# Tuning an antibody Fv against a DinB-like protein

The target was a DinB-like domain-containing protein from Sphaerobacter, possibly a single domain of it.

Target sequence: MPISTDERLAILQDIQREWLALTRAVRDLSDDDLEQGQLANGWTIKVTMGHVTAWERKLIDEIRHLERGEVFNWPHMDVFNPEQAALDASRPAAEIREDFWRTHNELIQLLETTPILSRELVASDTYTHYPDHTAQVMEWRKQIGRG

The site lay mainly along two helices and the loop joining them. The binder was an antibody Fv, with heavy (HC) and light (LC) chains each numbered sequentially.

Starting sequences: VH: EVQLQQSGPELVKPGASVKMSCKASGYTFASFAMHWVKQKPGQGLEWIGYIYVMYGVIKYNEKFKGKATLTSDKSSSTAYMELSSLTSEDSAVYYCARNFDFDYWGQGTLVTVSA VL: DIVMTQSPATLSVTPGDRVSLSCRASQSIGKYLHWYRQKSHESPRLLIKYSKTLESGIPSRFSGSGSGSDFTLSINSVEPEDVGVYYCQNDYNGVTTFGSGTKLEIK

A model of the two together, with the target as the first chain:
């Protein structure tokens, strides 16, 4: 069942709030910071940004399949996450940064109009996902003396 | 300098298996993906798969699942590919190549499957 | 699988000519397109990465352009050493595919 305009707006506001927090954590970082900044779990900041983008891309693909009445198949996260990390590690920080912004904008445009929007559909790939990575980056910034 | 040195040519019979190697030097082996690529005589390039030690990934082109097995030995900086149940369709040069933009290539290993 | 279509299959040119080689992807792949040249009896060599970035040690007469699904490799003034087969390759989703190649010949 389609959600109301007010419910749609509330979901989009939650996504925007947590996205803005994440972008504030990374927006001022140089390409060298992205390549070299190592988070507590051993991933670089670049790979972590690519991971966020990959789950947003998955959500975009999922929504488009569901809107067409098609089955959406996705590998388990224990396979998906390391394969995406391996690919993103191979890419320049500039490409990861460009994809980070472009994919999010594409996702928001889709969520503004999709008839199947619900919190259950989007939460784990967006507003409940971004904060974990914001916290990881903010802890790294604190450890290197950068606010 | 980065170098990828592959094992020598193999002449094998149908139904057998062959294992070839790609020894890497000049960089940290585990930190880059190692890909394998097939080229039949006079034909184009066909991707087989990769191994990426740092991320614990072995990924295959679906076409080569069951045909190719990728392994590595980090201590010797060597990647291996084994081809099983060989047929004449497996006669080719097999390359190893580093990373996803294939910035370095080995010299190739010629495999000839002949009765 | 993403299909990479290269054209022309063969290109015969005179030294000094400006040439363009085409590569088209069956879906958008962003900038995740690389170009290689393979000379006879040699391994392929990376020329251009991420559609437009010239690899270190490659002459400036080589350039790349395009994004999305339509890509071009250009050689501003062909030299005899440029003979070989040129391949495009995508790594968009970690599943690599190659084009069928364009053979460059000198008349």
């Amino acid at each position: 069942m389609p959600i109301s305009t007010d419910e749609r707006l509330a979901i989009l506001q939650d996504i925007q709030r947590e996205w803005l927090a994440l972008t504030r954590a990374v927006r001022d970082l140089s390409d060298d910071d992205l390549e070299q900044g190592q988070l507590a779990n051993g991933w670089t900041i670049k790979v972590t940004m690519g991971h966020v983008t990959a789950w947003e891309r998955k959500l975009i693909d999922e929504i488009r399949h569901l809107e067409r009445g098609e089955v959406f198949n996705w590998p388990h996260m224990d396979v998906f996450n390391p394969e995406q990390a391996a690919l993103d590690a191979s890419r320049p920080a500039a490409e990861i940064r460009e994809d980070f912004w472009r994919t999010h904008n594409e996702l928001i445009q889709l969520l503004e109009t999709t008839p199947i929007l619900s919190r259950e559909l989007v939460a784990s790939d967006t507003y409940t996902h971004y904060p974990d990575h914001t916290a990881q980056v903010m802890e790294w910034r604190k450890q290197i003396g950068r606010g | 300098e980065v170098q990828l040195q592959q094992s020598g040519p193999e002449l094998v019979k149908p139904g057998a298996s062959v294992k070839m190697s790609c020894k890497a030097s000049g960089y940290t082996f585990a930190s880059f993906a190692m890909h394998w690529v097939k080229q039949k005589p006079g034909q184009g390039l066909e991707w087989i798969g990769y191994i990426y030690v740092m991320y614990g990934v072995i990924k295959y082109n679906e076409k080569f699942k069951g045909k190719a097995t990728l392994t590595s030995d980090k201590s010797s900086s060597t990647a291996y590919m084994e081809l099983s149940s060989l047929t004449s369709e497996d006669s080719a040069v097999y390359y190893c190549a580093r990373n996803f933009d294939f910035d370095y290539w080995g010299q190739g290993t010629l495999v000839t499957v002949s009765a | 699988d993403i299909v990479m279509t290269q054209s022309p299959a063969t290109l015969s040119v005179t030294p000094g000519d400006r040439v363009s080689l085409s590569c088209r992807a069956s879906q958008s792949i962003g900038k995740y397109l690389h170009w290689y040249r393979q000379k006879s009896h040699e391994s392929p060599r990376l020329l251009i990465k991420y559609s437009k970035t010239l690899e270190s040690g490659i002459p400036s007469r080589f350039s790349g352009s395009g994004s999305g699904s339509d890509f071009t490799l250009s050689i501003n003034s062909v030299e005899p050493e440029d003979v070989g087969v040129y391949y495009c390759q995508n790594d968009y989703n970690g599943v690599t595919t190659f084009g069928s190649g364009t053979k460059l010949e000198i008349k």

Initially, the HC faced the target's helix from Pro82 to Ser90, where HC Lys59 formed a salt bridge with Glu83. The LC covered the loop at Arg91 and Pro92 and the helix beyond. Residues without an HC or LC label belong to the target.

All structures and binding effects here are model predictions, and experiments might show otherwise. Each variant was compared with its parent, the best design up to that point.

## LC Tyr32Lys and Tyr50Glu

The binder with lysine in place of LC Tyr32 and glutamate in place of LC Tyr50 was predicted to fall far short of the parent. It could not be placed reliably on the target. Both tyrosines had rested against Arg91, with LC Tyr32 hydrogen-bonding to Asp99 and LC Tyr50 to the Ser90 backbone. Flexible, charged side chains probably replaced those rings poorly.

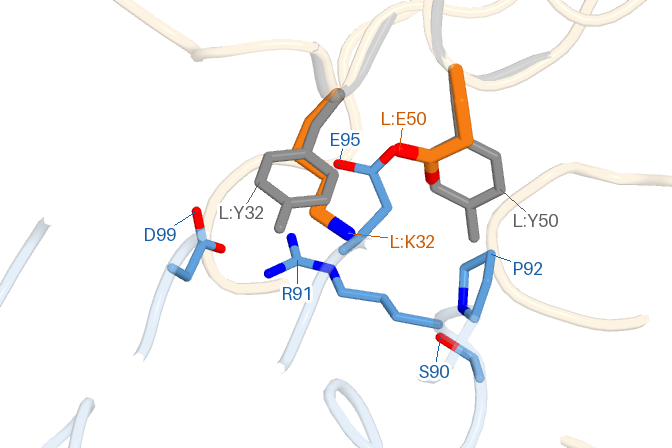
LC Tyr32Lys and Tyr50Glu overlaid on the parent's pose near Ser90, Arg91 and Asp99, with old side chains gray, new ones orange and target residues blue. In every panel, a dashed line is a polar contact in that particular model; only those that persist from model to model count as bonds in the text.

## LC Asp91Asn

With asparagine in place of LC Asp91, the binder likely bound much more loosely, and its position became uncertain. The aspartate had held the target's Arg91 through a salt bridge and a backbone hydrogen bond. Asparagine is similar in size but neutral, which suggests the charge mattered.

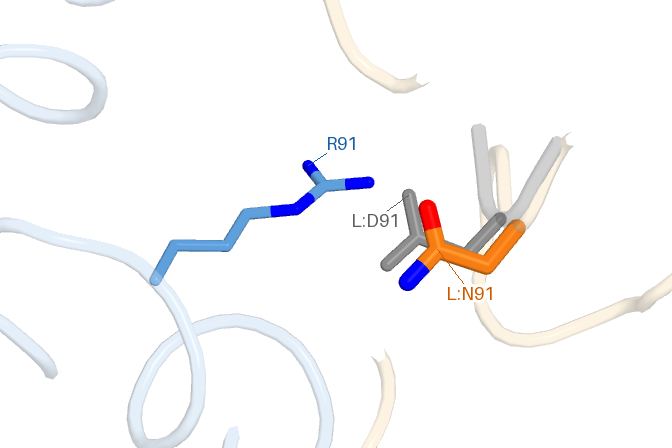
LC Asp91Asn overlaid on the parent's pose beside the target's Arg91.

## HC Tyr52Phe, HC Val57Arg and LC Tyr32Phe

With phenylalanine in place of both HC Tyr52 and LC Tyr32, and arginine in place of HC Val57, predicted binding weakened sharply. No dependable complex emerged. HC Tyr52 had touched Ala86, and HC Val57 had sat against Pro82 and Glu83. Crowding by arginine or loss of the LC hydroxyl that bonded to Asp99 could each have contributed.

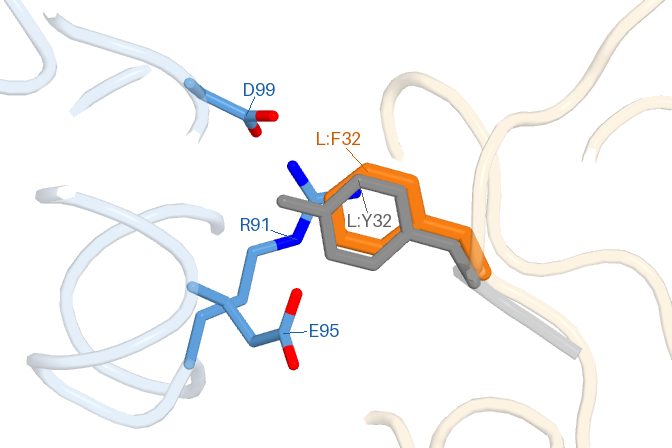
LC Tyr32Phe overlaid on the parent's pose near Arg91, Glu95 and Asp99.

## HC Tyr55Ile and LC Tyr32Trp

Isoleucine in place of HC Tyr55, with tryptophan in place of LC Tyr32, greatly reduced predicted binding. The model found no convincing placement. HC Tyr55 had covered Ala85, Ala86 and Ala89, a flat patch that a branched side chain might fit badly, while tryptophan added bulk and removed the hydroxyl facing Asp99.

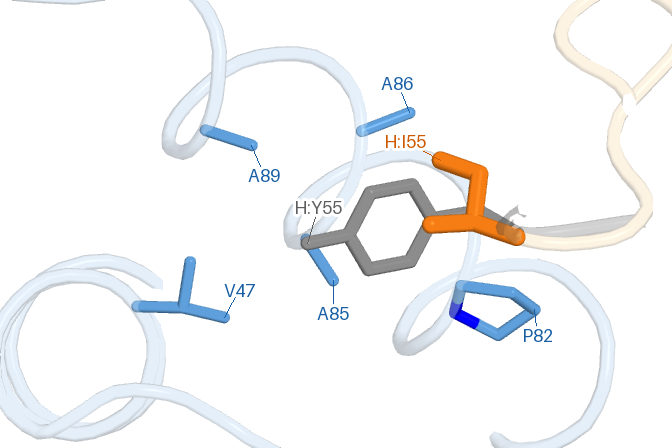
HC Tyr55Ile overlaid on the parent's pose near Ala85, Ala86 and Ala89.

## HC Tyr55His and LC Asp91Trp

The binder with histidine in place of HC Tyr55 and tryptophan in place of LC Asp91 was predicted to underperform the parent badly. Its orientation was unresolved. Histidine offered the alanines a smaller, more polar ring, and tryptophan removed the charge paired with Arg91. Either might have been responsible.

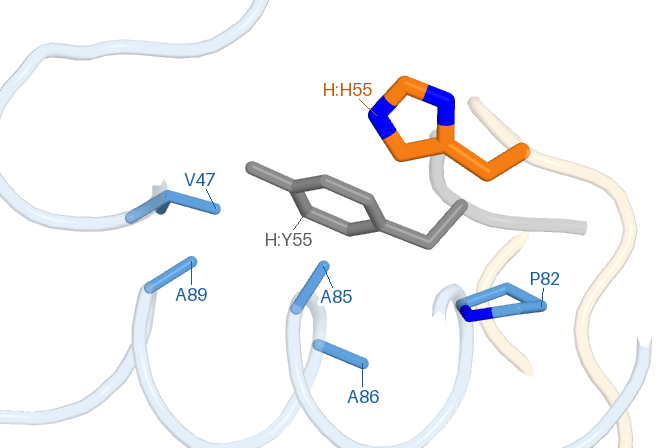
HC Tyr55His overlaid on the parent's pose near Ala85, Ala86 and Ala89.

## LC Tyr32Asp and Tyr92Leu

After aspartate went in place of LC Tyr32 and leucine in place of LC Tyr92, the binder likely bound far more loosely. No trustworthy structure resulted. Aspartate traded a ring against Arg91 for a negative charge potentially near Asp99. LC Tyr92 had bonded to Arg91 through its backbone, which leucine could in principle also do.

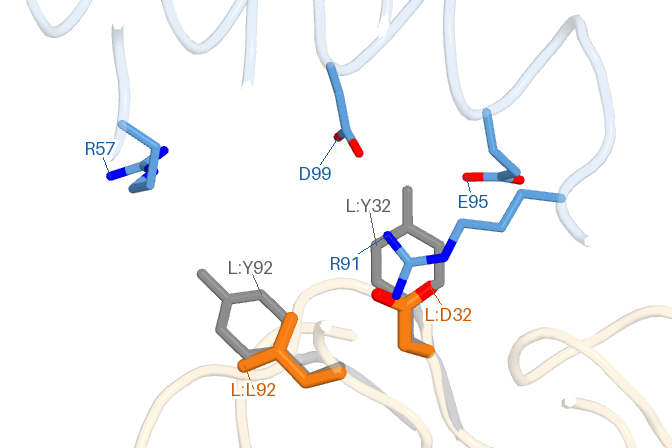
LC Tyr32Asp and Tyr92Leu overlaid on the parent's pose near Arg91, Glu95 and Asp99.

## HC Tyr55Ile

With isoleucine in place of HC Tyr55 as the only change, predicted binding weakened severely, and the binder had no well-defined position. This change was therefore damaging by itself. The alanine patch apparently needed a broad ring, beyond simple hydrophobicity.

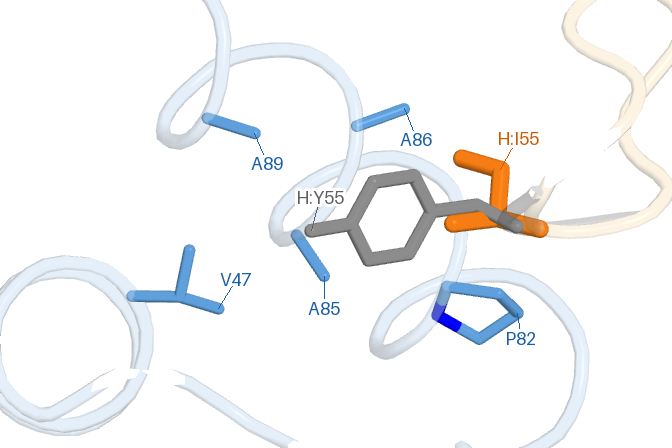
HC Tyr55Ile overlaid on the parent's pose near Pro82, Ala85, Ala86 and Ala89.

## LC Lys31Ser

Serine in place of LC Lys31 improved predicted binding, and this variant became the parent. The lysine in CDR-L1 had leaned on Glu95 and formed a salt bridge with Glu98. Serine only grazed Glu95, while LC Tyr50 gained contact with it. Perhaps the exposed salt bridge was worth little and the shorter side chain let its neighbors settle.

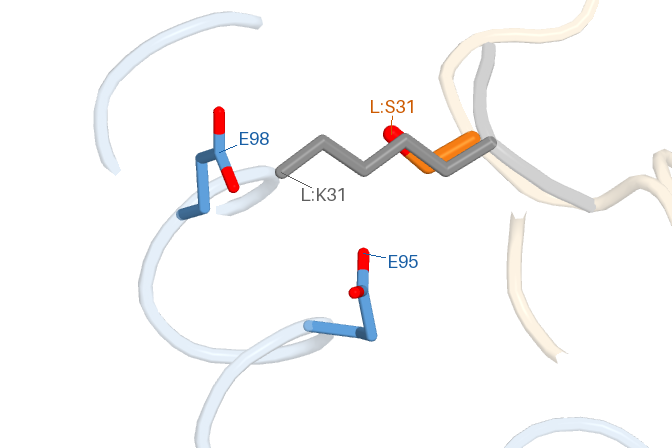
LC Lys31Ser beside Glu95 and Glu98.

## LC Tyr50Phe

The binder with phenylalanine in place of LC Tyr50 was predicted to underperform the parent. The ring stayed against Arg91 and Pro92, but the hydrogen bond to the Ser90 backbone and the Glu95 contact disappeared. The hydroxyl seemed to help anchor CDR-L2.

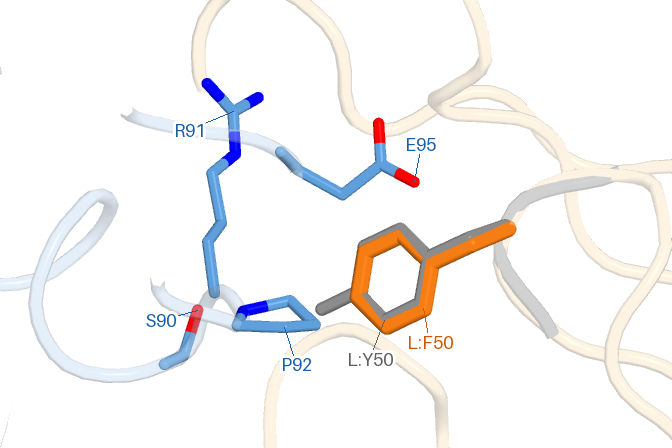
LC Tyr50Phe near Ser90, Arg91, Pro92 and Glu95.

## HC Tyr50Leu, LC Tyr50Asn and LC Gly94Tyr

Given leucine in place of HC Tyr50, asparagine in place of LC Tyr50 and tyrosine in place of LC Gly94, the binder likely bound much more loosely. Its placement was unreliable. Asparagine removed the ring against Arg91 and Pro92. HC Tyr50 had only brushed Glu83 and Ala86, and LC Gly94 had skimmed Leu87, where tyrosine might not fit. The effects could not be separated.

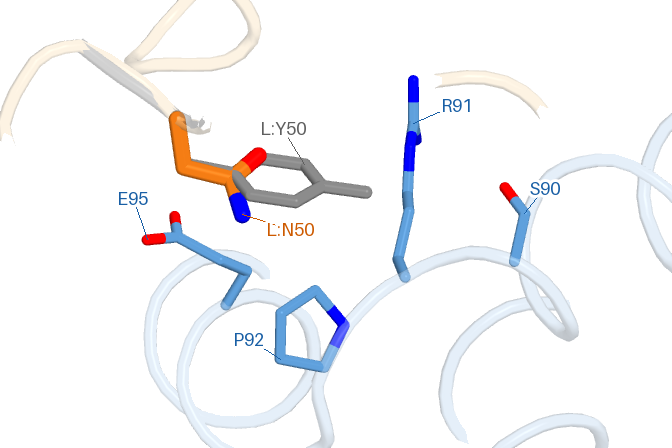
LC Tyr50Asn overlaid on the parent's pose near Ser90, Arg91 and Pro92.

## HC Tyr52His and LC Gly30Ser

With histidine in place of HC Tyr52 and serine in place of LC Gly30, predicted binding improved, and both changes were carried forward. Histidine preserved the contact with Ala86. Serine brought a hydroxyl lightly against Asp99 and Arg102, where glycine had made no lasting contact. That polar reach may have helped, though neither change was tested alone.

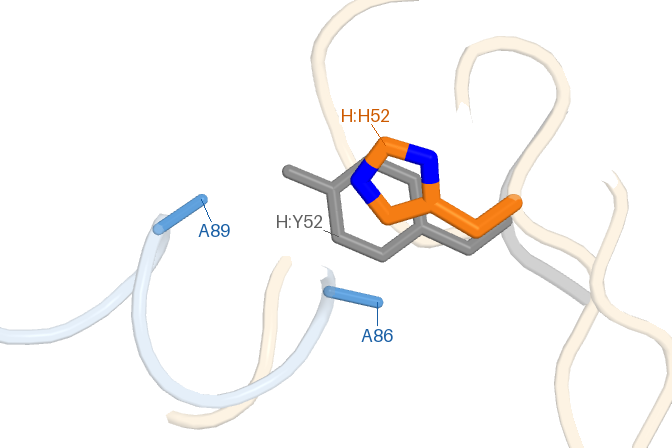
HC Tyr52His beside Ala86 and Ala89.

## HC Met54Gln, Tyr55Phe and Asp101Tyr

Glutamine in place of HC Met54, phenylalanine in place of HC Tyr55 and tyrosine in place of HC Asp101 together improved predicted binding, giving a new parent. Phenylalanine still covered the alanines, so the hydroxyl appeared dispensable there. HC position 54 made no persistent contact before or after, while HC Tyr101 newly brushed Ser90. These small differences did not reveal the source of the gain.

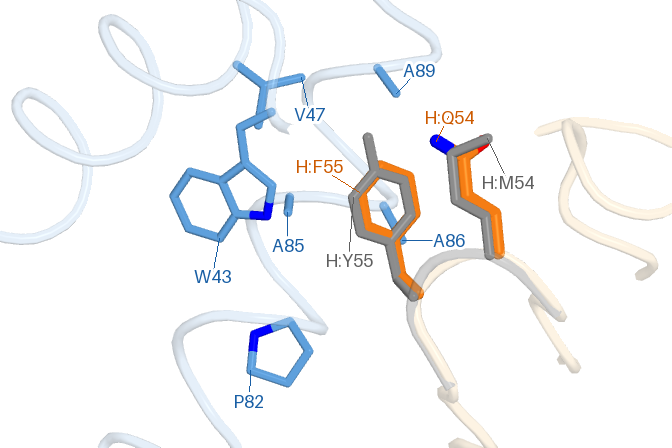
HC Tyr55Phe and Met54Gln near Trp43, Ala85, Ala86 and Ala89.

## HC Tyr50Phe

The binder with phenylalanine in place of HC Tyr50 was predicted to bind less well than the parent. Light contact with Ala86 remained, but that with Glu83 vanished. The hydroxyl may have suited the nearby carboxylate, although so faint a contact was thin evidence.

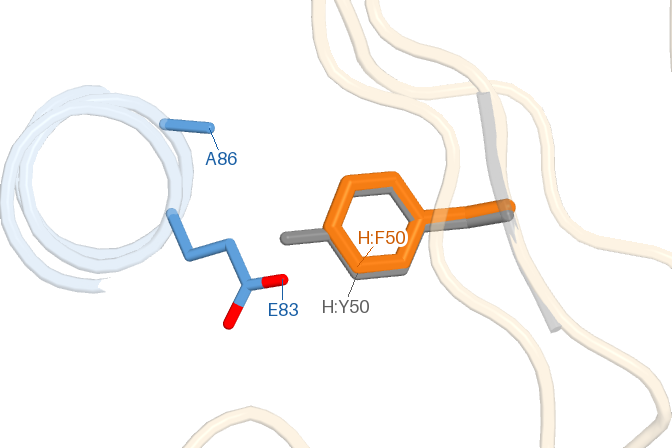
HC Tyr50Phe beside Glu83 and Ala86.

## HC Phe100Trp

With tryptophan in place of HC Phe100, the binder likely bound far more loosely. The CDR-H3 phenylalanine had nestled among Ala86, Leu87 and Ser90. Tryptophan kept the latter two but lost its close fit with Ala86, suggesting that the larger ring sat awkwardly.

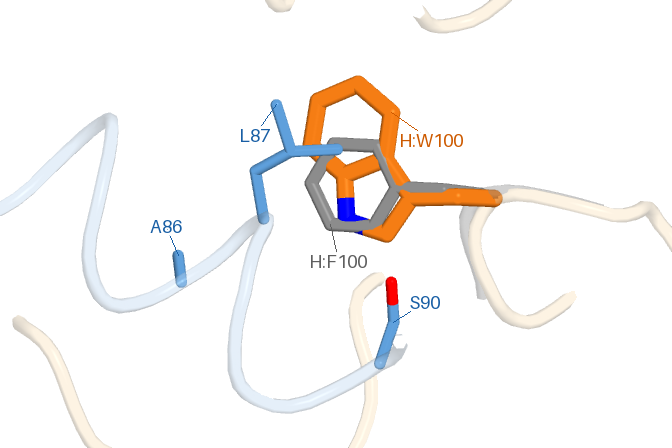
HC Phe100Trp near Ala86, Leu87 and Ser90.

## HC Asn99Gly, LC Asp91Glu and LC Gly94Glu

With glycine in place of HC Asn99 and glutamate in place of both LC Asp91 and LC Gly94, predicted binding weakened greatly. LC Glu91 kept the backbone bond to Arg91, touched Leu87 and made a salt bridge with Arg91 that this parent lacked. However, LC Glu94 pressed against the like-charged Glu83, and glycine lost a slight contact with Ser90. Repulsion was a plausible but unproven cause.

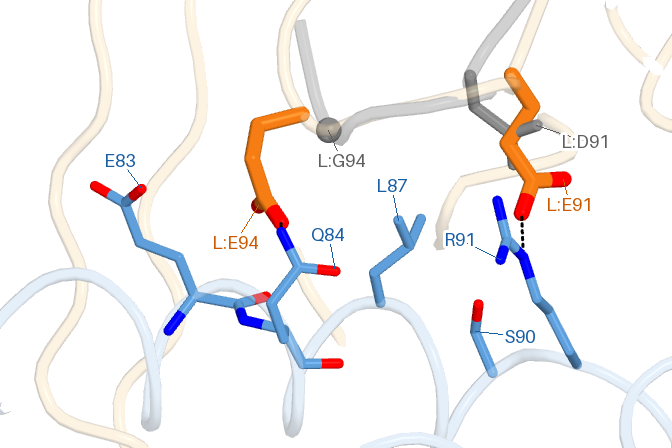
LC Asp91Glu and Gly94Glu near Glu83, Leu87 and Arg91.

## HC Tyr50Ser

Serine in place of HC Tyr50 sharply reduced predicted binding and left the complex poorly defined. The tyrosine's marginal contacts with Glu83 and Ala86 hardly explained this. Since phenylalanine had cost less, the ring may have supported the surrounding binding loops.

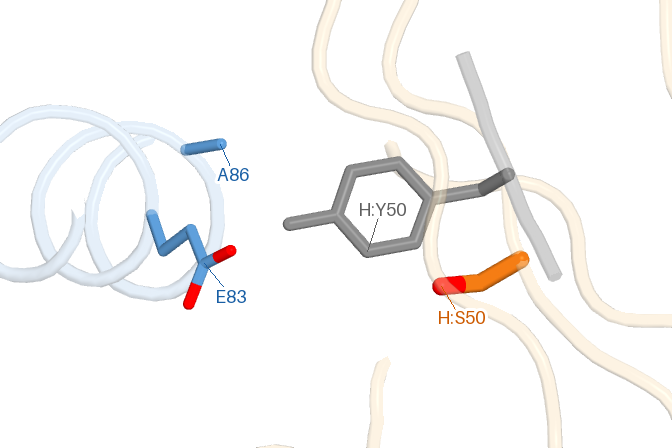
HC Tyr50Ser overlaid on the parent's pose beside Glu83 and Ala86.

## HC Phe100Trp and LC Tyr50His

The binder with tryptophan in place of HC Phe100 and histidine in place of LC Tyr50 was predicted to trail the parent by a wide margin. Tryptophan now hydrogen-bonded to the Ala86 backbone, but histidine kept only Pro92, losing Ser90 and Arg91. Elsewhere, LC Ser30 lost a hydrogen bond to Arg102, and LC Tyr32 no longer rested on Asp99. The LC's fit seemed to have loosened more broadly.

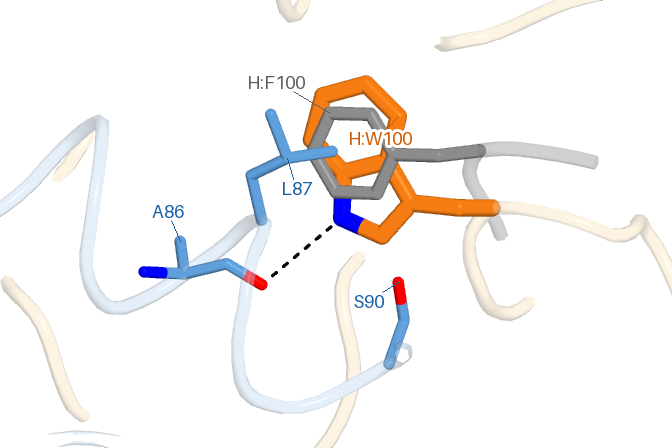
HC Phe100Trp near Ala86, Leu87 and Ser90.

## The final design and what the target wants

The best design carried LC Ser30 and Ser31 with HC His52, Gln54, Phe55 and Tyr101. It was predicted to bind far better than the start, with a confidently modelled interface.

Final sequences: VH: EVQLQQSGPELVKPGASVKMSCKASGYTFASFAMHWVKQKPGQGLEWIGYIHVQFGVIKYNEKFKGKATLTSDKSSSTAYMELSSLTSEDSAVYYCARNFYFDYWGQGTLVTVSA VL: DIVMTQSPATLSVTPGDRVSLSCRASQSISSYLHWYRQKSHESPRLLIKYSKTLESGIPSRFSGSGSGSDFTLSINSVEPEDVGVYYCQNDYNGVTTFGSGTKLEIK

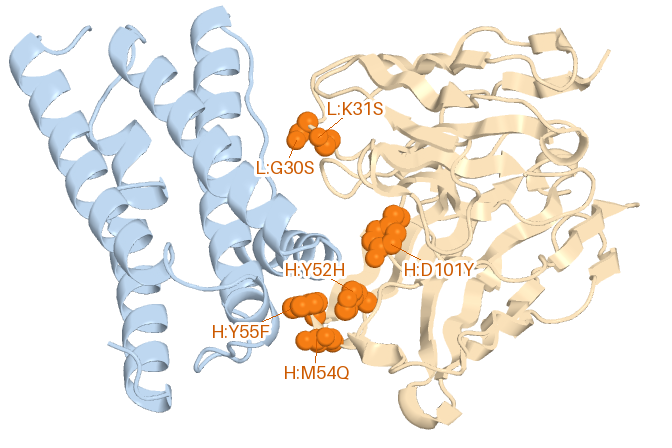
The final complex, with the target pale blue, the binder pale orange and side chains differing from the start as orange spheres.

Along the Pro82 to Ser90 helix, the predictions favored phenylalanine or tyrosine at HC 55 over the alanines, phenylalanine at HC 100 beside Leu87, and tyrosine at HC 50. HC His52 sufficed against Ala86, while HC Val57 and Lys59 remained against Glu83.

Around Arg91, they favored tyrosine at LC 50, bonding to the Ser90 backbone, and aspartate at LC 91, whose backbone held the arginine alongside that of LC Tyr92. Tyrosine at LC 32 also appeared useful for reaching Asp99, though it was never changed alone. Small, polar serines suited LC 30 and 31, with the former bonding to Arg102.

The predictions argued against isoleucine at HC 55, tryptophan at HC 100, neutralizing LC Asp91, removing the hydroxyl or ring of either Tyr50 and, more tentatively, placing an acid beside Glu83.